Engineer: The target is 3-oxoadipate enol-lactonase from Comamonas. Its site is a patch of strands, helices and loops near the C terminus, and the binder is a nanobody.

Target sequence: MPTVHLNQNHIHYAFDETAGADKPVLVLSNSLGTSMSMWEPQRPLFAHYRVLRYDTRGHGGSSSDPGPYTMAQLGQDVIALMDHLGIAKAHFCGLSMGGMVGIHLAIHAADRFDKLVLANTNAHTASPQFWQARITTLRSEGGIANIADGVMARFFSPEFTLLHSDTVARFKADMLATSLAGYTACCAAIRDMDFRAGLPNIANPVLVIVGNKDQAAPPEHGQFIANQVQSGAVLALDAAHISNVEAADAFSQAVQRFLG

Starting binder: EVQLVESGGGVVQPGRSLRLSCAASGFTVSNHIIHWVRQAPGKGLEWIGNIWFQDSTDYNPSLKSLVTISRDDSTNTLYLQMNSLRAEDTAIYYCARNLIFGYDGNVSGGFWGKGTLVTVSS

Predicted complex (target, then binder):
């Protein structure tokens, strides 16, 4: 898995170009507490797009410098990676925190993107106090382990957890392996973001995916995004927060149908 | 301002066909997913189908053989073609933009038209 050094940081990424040089690029951007491996169920898309996956700052094999981070910094990491790879324009699919990064990019770097899929996400943080309390909990003894079970319970429905306990265990292991400093720094980016005023300026086509069972990013938050952007649609899947895994076939089909 | 206006309802005999229209203003219909939904007297909402950006459609499996959704981008209008109408097709018919339709039958958000009444009666 290649790593590129971008200024004072390094980004661990995978760029699968087996679809062919004439295919559009699709950037996949991760949820908080995950790695690029969260997108393995989306391999059917790799036949149609050149797929760029990366580990978010503070996660996996990427830099974990101290925070706090901002969505602008997380968005700039995407732009710097695209510049390094010679990618002038791409489609984007982000889930949760990756969706928030996508909103930032659609507002501030719209010319670098064509279509965007924003999954299981929000345009603003309704309770910054919740995220501040999470940062406090993360700084206590035990770190990420203090919150991991609660996060898994929101990531996946009880039904999925029962039937696919090995998958849930892999996500928990990835979360527990995440840098405490990096995870905490991303929590600050989520705590502080508010993109509502910029949404009406987004002219890129946007598909918002929501999970009917998502308690972390409730469906009405995604519907709000779709209604505020200039060319937006919303689609509900039968899933909790990590809908690209829990409803993998439907997620992949919706993305391919939207992107064309 | 965003508006959806349904038309084409009325009284029809069983076995006939009817085409409903949904005229949109304040937005471009081809940039959104638009749904048709109906509500029979004393009943809950029943999702009929939708139309996507590139004219592809999804239908309620129980209605798929009886209905067709189409879009005319030049007039910013959607259509619902209904064939072989039955008394149970008597309902108020709505179009709605960016509707979330829950598996429990709950409907959340979206922009709705006022509806058009279809009565199927001998």
């Amino acid at each position: 898995m290649p790593t590129v050094h971008l200024n004072q940081n390094h980004i661990h990424y995978a760029f699968d170009e087996t679809a062919g040089a004439d295919k559009p690029v699709l950037v996949l951007s991760n949820s908080l507490g995950t790695s690029m491996s969260m997108w393995e169920p989306q391999r059917p898309l790799f036949a149609h797009y050149r797929v760029l996956r990366y580990d978010t700052r503070g996660h996996g094999g990427s830099s974990s410098d101290p925070g706090p981070y901002t969505m602008a910094q997380l968005g700039q990491d995407v732009i710097a990676l695209m510049d390094h790879l010679g990618i002038a324009k791409a489609h984007f699919c982000g889930l949760s925190m990756g969706g928030m990064v996508g909103i930032h990019l659609a507002i501030h770097a719209a010319d670098r993107f064509d279509k965007l899929v924003l999954a299981n996400t929000n345009a603003h943080t309704a309770s910054p106090q919740f995220w501040q309390a999470r940062i406090t909990t993360l700084r206590s003894e035990g770190g990420i382990a203090n919150i991991a079970d609660g996060v898994m319970a929101r990531f996946f429905s009880p039904e999925f957890t029962l039937l696919h306990s090995d998958t849930v265990a892999r996500f928990k292991a990835d979360m527990l392996a995440t840098s405490l400093a990096g995870y905490t720094a991303c929590c600050a980016a989520i705590r502080d973001m508010d993109f509502r005023a910029g949404l009406p300026n987004i002219a890129n086509p946007v598909l918002v995916i929501v999970g009917n069972k998502d308690q972390a990013a409730p469906p009405e938050h995604g519907q709000f995004i779709a209604n505020q952007v200039q060319s937006g649609a919303v689609l509900a899947l039968d899933a909790a927060h990590i809908s690209n895994v829990e409803a993998a076939d439907a997620f992949s089909q919706a993305v391919q149908r939207f992107l064309g | 301002e965003v508006q959806l206006v349904e038309s084409g309802g009325g009284v029809v005999q069983p076995g006939r066909s009817l085409r409903l229209s949904c005229a949109a203003s304040g937005f471009t219909v081809s940039n959104h997913i638009i749904h048709w939904v109906r509500q029979a007297p004393g009943k809950g909402l029943e999702w009929i189908g939708n139309i996507w950006f590139q004219d592809s459609t999804d239908y309620n499996p129980s209605l798929k053989s009886l209905v067709t959704i189409s879009r005319d981008d030049s007039t910013n209008t959607l259509y619902l073609q209904m064939n072989s109408l039955r008394a149970e097709d008597t309902a108020i018919y709505y179009c709605a933009r960016n509707l979330i339709f829950g598996y429990d039958g709950n409907v959340s958000g979206g922009f709705w038209g006022k509806g058009t009444l279809v009565t199927v009666s001998s």

Analyst: All structures and binding effects here are computed predictions, not experimental findings. Numbering is sequential along each chain, without an antibody scheme. Residues we name above 200 are the target's, and the rest are the binder's.

Engineer: Evaluate W52P/F53N/T57L/F111Y: better binder, worse binder, or equivalent?

Analyst: A far worse binder, as predicted. In the starting CDR2, Trp52 rests against target Leu235 and Arg257, and Phe53 against Ala233 and Phe258. The mutant has no reliable pose. Losing both aromatics plausibly strips away hydrophobic packing, though no mutation is isolated.

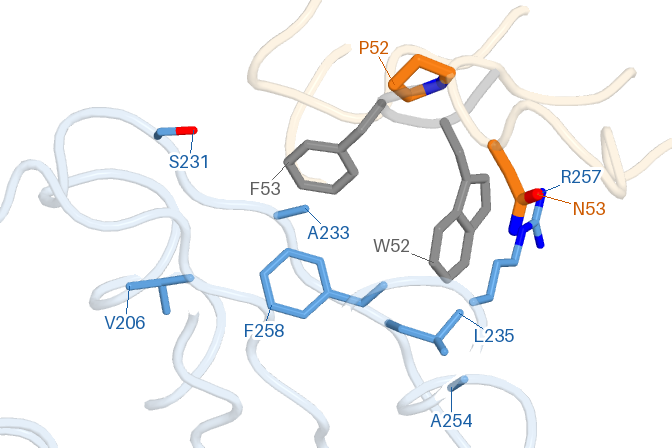
F53N and W52P overlaid on the earlier pose near target Ala233, Arg257 and Phe258, with old side chains gray, new ones orange and target residues blue. Each close-up shows one of several predicted models, with close polar atoms joined by dashes; a bond that most other predictions lack is treated as absent in the text.

Engineer: Is the interaction likely to be reinforced by N98L/I100Y?

Analyst: No, it is predicted to be severely undermined. In CDR3, Asn98 hydrogen-bonds to target Gln223, Asn227 and Gly232, while Ile100 lies against Pro219, Gln223 and Val234. The mutant cannot be placed confidently. Leucine's side chain makes no hydrogen bonds, and tyrosine may fit poorly.

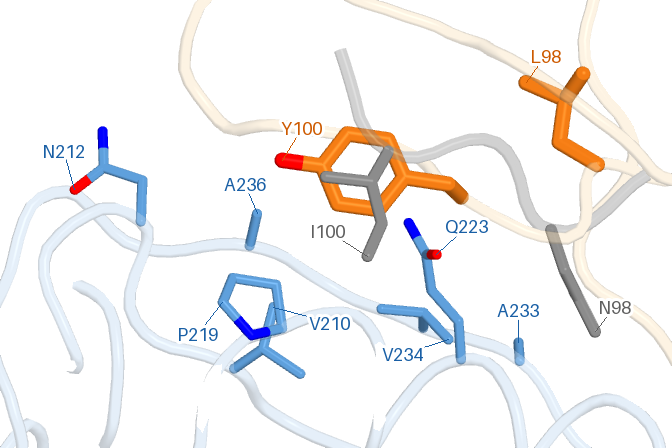
I100Y and N98L near target Pro219, Gln223 and Val234.

Engineer: Does H32K/I33E/I34M/S56R favour binding or disfavour it?

Analyst: It strongly disfavours predicted binding. In CDR1, Lys32 trades histidine's bond to the Gly232 backbone for others at Ala226, Asn227 and Val229. However, Glu33 brings charge against nonpolar Ala233, and Arg56 sits near the equally positive Arg257. Either mismatch could outweigh the added bonds.

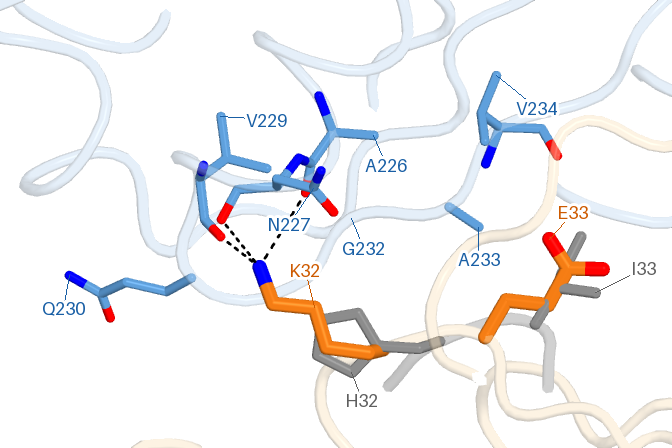
H32K and I33E near target Asn227, Gly232 and Ala233.

Engineer: Would N31T/S56T/L99I/G109N be a step backward?

Analyst: No, the prediction is more like standing still, so the starting design stays. Thr56 keeps a hydroxyl and the bond to Arg257, while positions 99 and 109 remain peripheral. Position 31 loosens against Ser231 and His32 loses its Gly232 bond, without evident net cost.

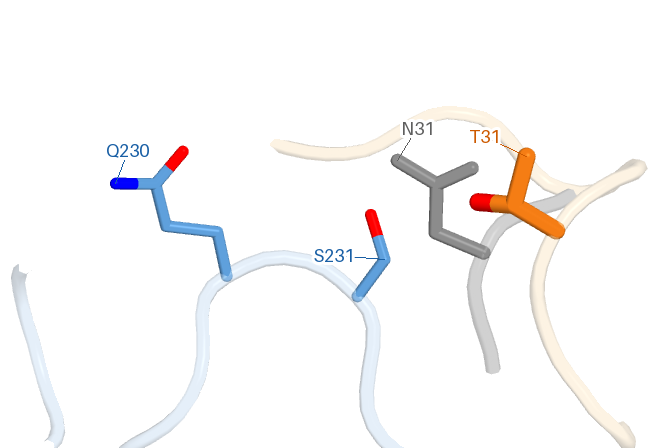
N31T beside target Gln230 and Ser231.

Engineer: How does S56Y/G110A rate: better, worse, or equivalent?

Analyst: Better in the predictions, making it the best design so far. Tyr56 replaces serine's hydrogen bond to Arg257 with packing, which suits an aromatic ring beside arginine. Ala110 only grazes Gln223, but the neighbouring Gly109 backbone gains a bond to Asn227. Either mutation could be responsible.

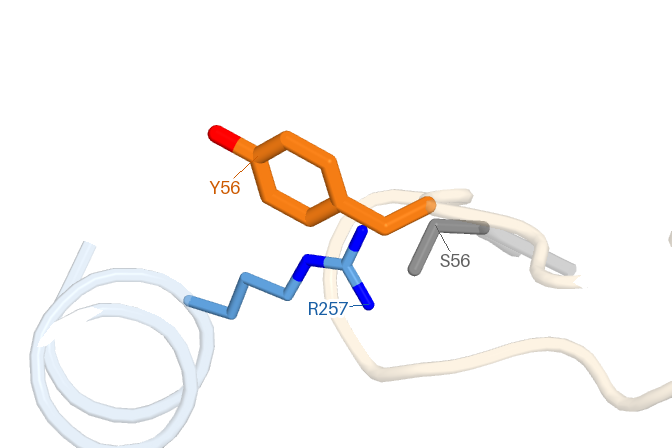
S56Y beside target Arg257.

Engineer: Is D58G/F111S likely to reinforce that design's interaction?

Analyst: No, it is expected to undermine it. Asp58 in CDR2 forms a salt bridge with Arg257, and Phe111 in CDR3 leans on Asn227. Neither small replacement keeps steady contact, so both losses may matter.

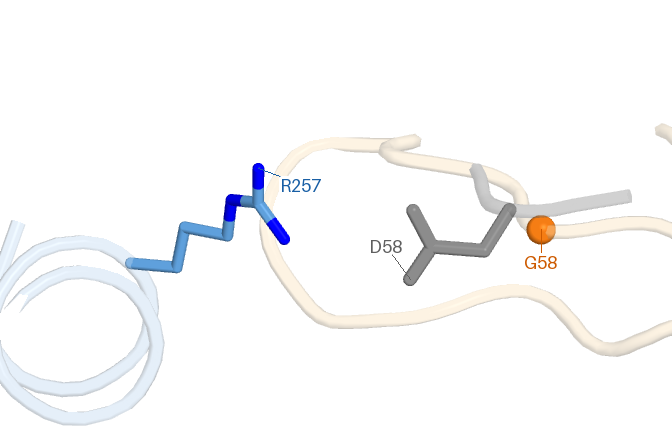
D58G beside target Arg257.

Engineer: Does N31I/F101Y favour binding or disfavour it?

Analyst: Neither, the predictions suggest, and it is not kept. Before and after, position 31 only brushes Ser231, and position 101 skims Asn212 and Ala236. Such marginal contacts probably leave little to change.

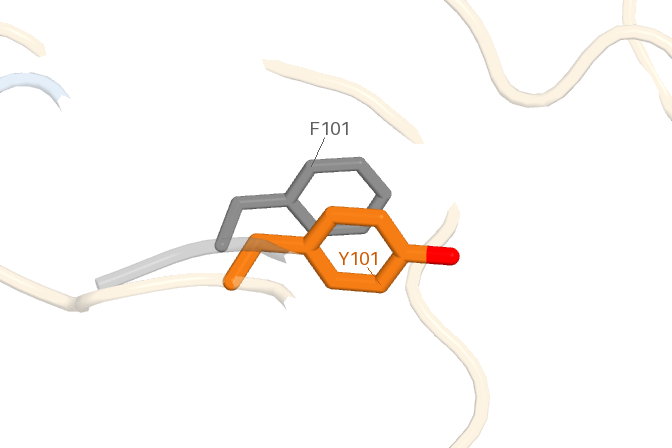
F101Y, with no target residue close enough to draw.

Engineer: Would I33S/Q54A/G109F/F111Y set this binder back?

Analyst: Yes, predicted binding worsens sharply, with no dependable pose. Serine offers less nonpolar surface than Ile33 for Ala233, and phenylalanine might distort the backbone where Gly109 bonds to Asn227. The four effects cannot be separated.

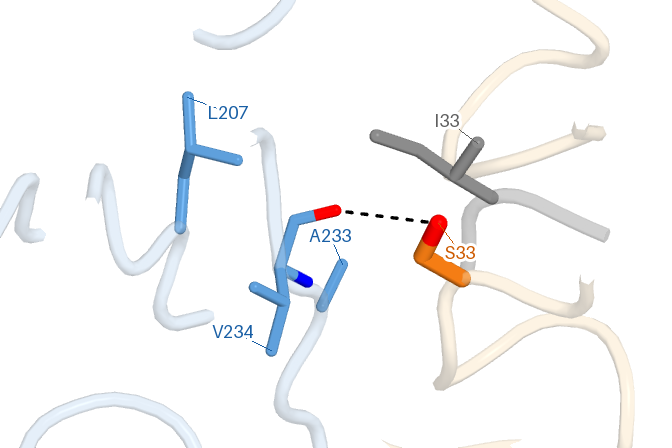
I33S near target Leu207, Ala233 and Val234.

Engineer: Evaluate Y56S/I100R: better binder, worse, or equivalent?

Analyst: A better binder, by prediction. Arg100 keeps isoleucine's packing against Pro219, Gln223 and Val234 and adds a hydrogen bond to Gln223. A long stalk with a polar tip seems suited to this mixed surface, although Ser56 also regains its Arg257 bond. The best design so far now carries I100R/G110A.

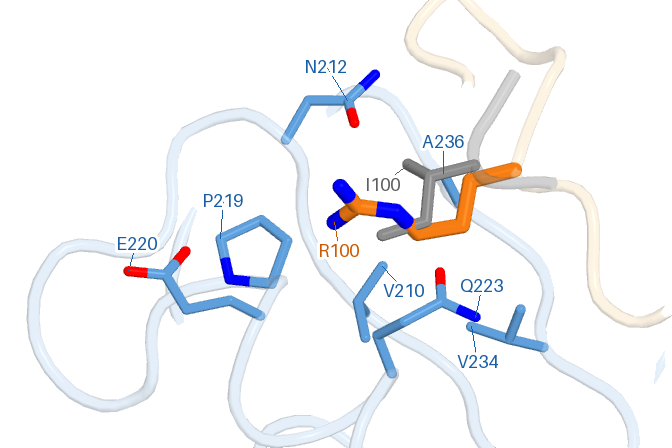
I100R near target Pro219, Glu220, Gln223 and Val234.

Engineer: Is the interaction likely to be strengthened by I33V/S108T?

Analyst: No, it is modelled as weaker. Val33 still meets Ala233, and Thr108, like serine, hardly reaches Gln223. The contacts do not explain the decline.

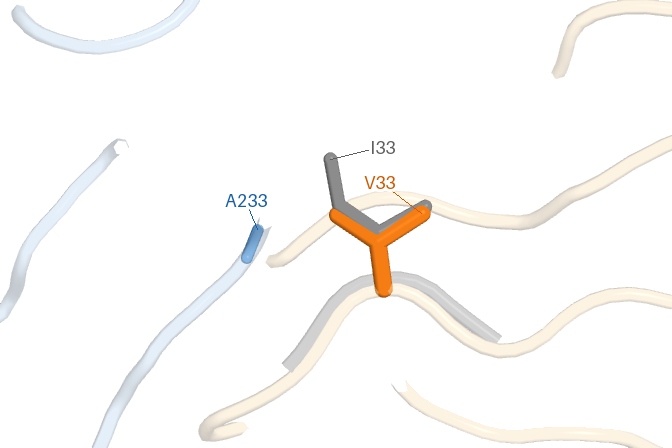
I33V beside target Ala233.

Engineer: Is S56N/G109T favourable or unfavourable for binding?

Analyst: Very unfavourable, as computed. Asn56 loses serine's bond to Arg257. Thr109 adds a backbone bond to Gln223, but elsewhere Asn31 loses its Gly232 bond and Trp52 its packing against Phe258. The interface may shift at a net cost.

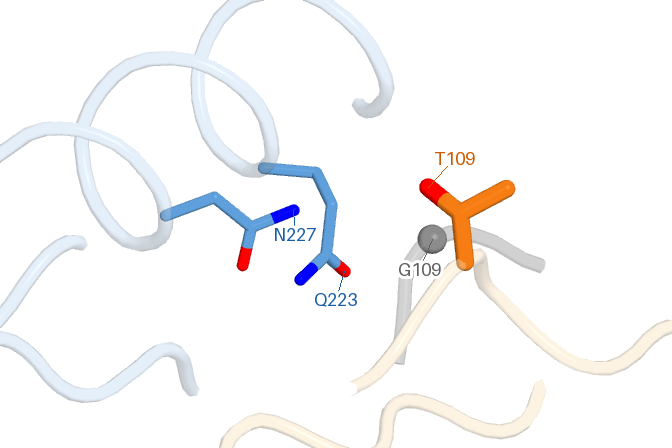
G109T near target Gln223 and Asn227.

Engineer: Would Y103F/F111V be a step backward?

Analyst: Yes, expected binding worsens. Without its hydroxyl, the ring at CDR3 position 103 moves from Leu237 and Asp238 to Asn212 and Lys213. Val111 loses phenylalanine's contact with Asn227, perhaps through shorter reach. Either change could hurt.

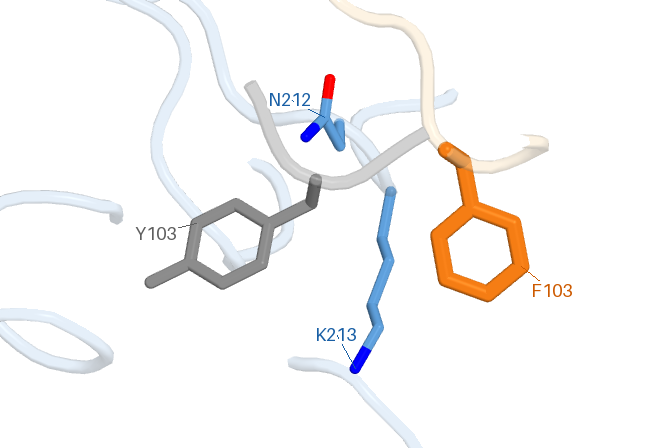
Y103F near target Asn212 and Lys213, with the old binder overlaid on the new pose.

Engineer: And N31R/Y103G/N106S/A110G: better, worse, or equivalent?

Analyst: Predicted better, and now the best design so far. Arg31 keeps asparagine's contacts with Ser231 and Gly232 and also hydrogen-bonds to the Ala203 backbone, plausibly thanks to its length. Gly103 gives up tyrosine's packing, Ser106 makes no steady contact, and position 110 returns to glycine. Arg97 and Asn98 gain bonds to the target backbone, so the benefit may be shared.

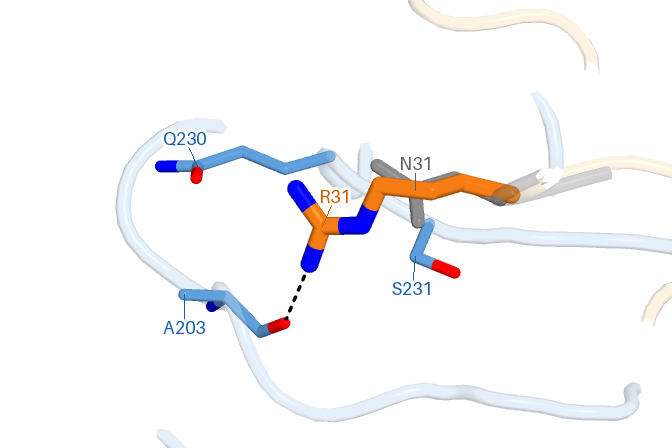
N31R near target Ala203, Gln230 and Ser231.

Engineer: Is F53I/R100N likely to reinforce the interaction?

Analyst: No, it is predicted to weaken it greatly. Ile53 keeps contact with Phe258 but loses Ala233. Asn100 retains neither arginine's packing nor its Gln223 bond. Both replacements may be too short to span their patches.

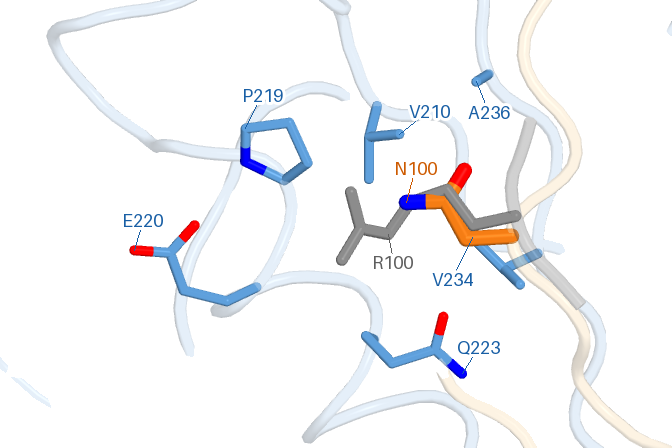
R100N near target Pro219, Gln223 and Val234.

Engineer: Does W52F/F111Y favour binding or disfavour it?

Analyst: It heavily disfavours modelled binding. Phe52 still meets Arg257 and Phe258 and adds Leu207, but Tyr111 keeps little contact with Asn227. Arg31 loses bonds to Ala203 and Ser231, and Asn98 to Asn227. Even conservative aromatic swaps can apparently unsettle other loops.

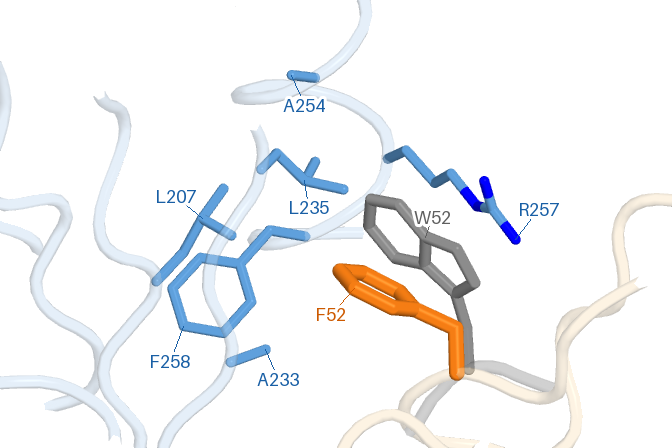
W52F near target Leu207, Arg257 and Phe258.

Engineer: Would R100Q/F111N cost this binder ground?

Analyst: Yes, predicted binding falls steeply. Gln100 preserves the packing and Gln223 bond and adds a bond to the Pro219 backbone, while Asn111 scarcely meets Asn227. Losing arginine's charge, phenylalanine's ring, or both could explain it.

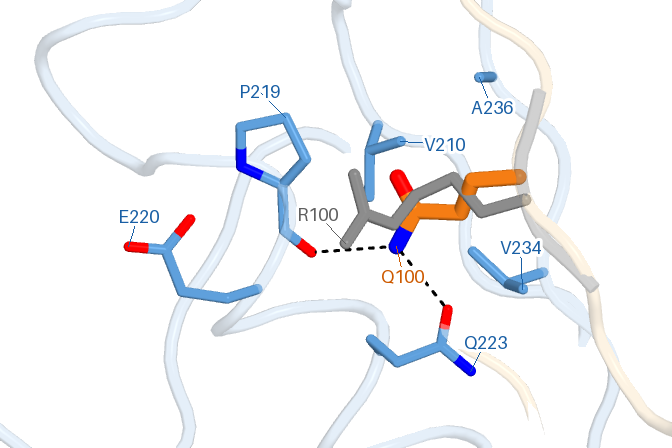
R100Q near target Pro219, Glu220 and Gln223.

Engineer: Evaluate N98T/F111L: better binder, worse, or equivalent?

Analyst: Far worse by prediction, with no trustworthy pose. Asn98 bonds to Gln223, Ala226, Asn227 and Gly232, a network that shorter, branched threonine probably cannot reproduce. Leucine also removes the ring resting on Asn227.

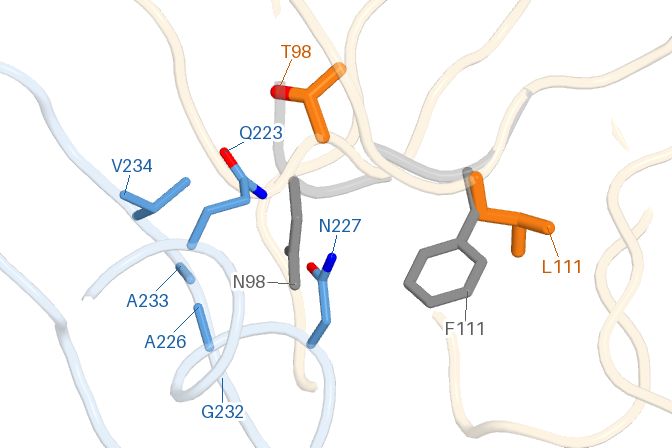
N98T and F111L overlaid on the earlier pose near target Gln223, Asn227 and Gly232.

Engineer: Which design ranks highest overall?

Analyst: The one carrying N31R/I100R/Y103G/N106S relative to the start. It is predicted to bind far better than the starting design, with a confidently modelled interface.

Its sequence: EVQLVESGGGVVQPGRSLRLSCAASGFTVSRHIIHWVRQAPGKGLEWIGNIWFQDSTDYNPSLKSLVTISRDDSTNTLYLQMNSLRAEDTAIYYCARNLRFGGDGSVSGGFWGKGTLVTVSS

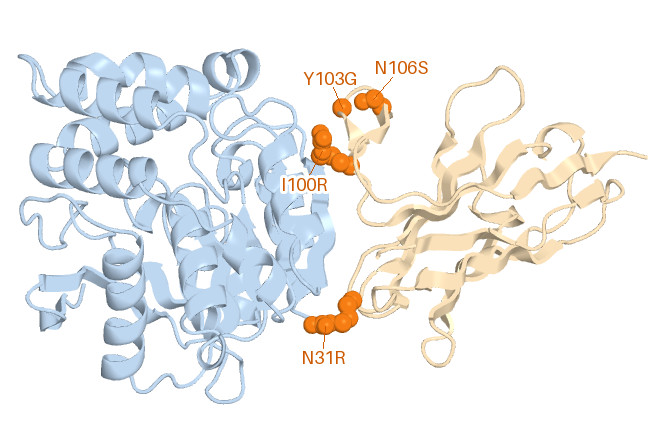
The whole final complex, with the target pale blue, the binder pale orange and side chains that differ from the start as orange spheres.

Engineer: What does this target want from a binder?

Analyst: The predictions favour aromatic Trp52 and Phe53 against the target's Ala233, Arg257 and Phe258 patch, with nonpolar Ile33 alongside. Arg257 pairs with acidic Asp58 and accepts serine, threonine or tyrosine at position 56. Around the Gln223 to Asn227 helix, they favour Asn98 for hydrogen bonds, Arg100 for packing with a polar tip, and Phe111 for its ring. Arg31 and His32 supply bonds to the target's backbone.

They argue against shrinking these packing residues, replacing Asn98 or Phe111, or putting charge against Ala233 or positive charge beside Arg257. Because every mutant combines mutations, each preference remains an inference.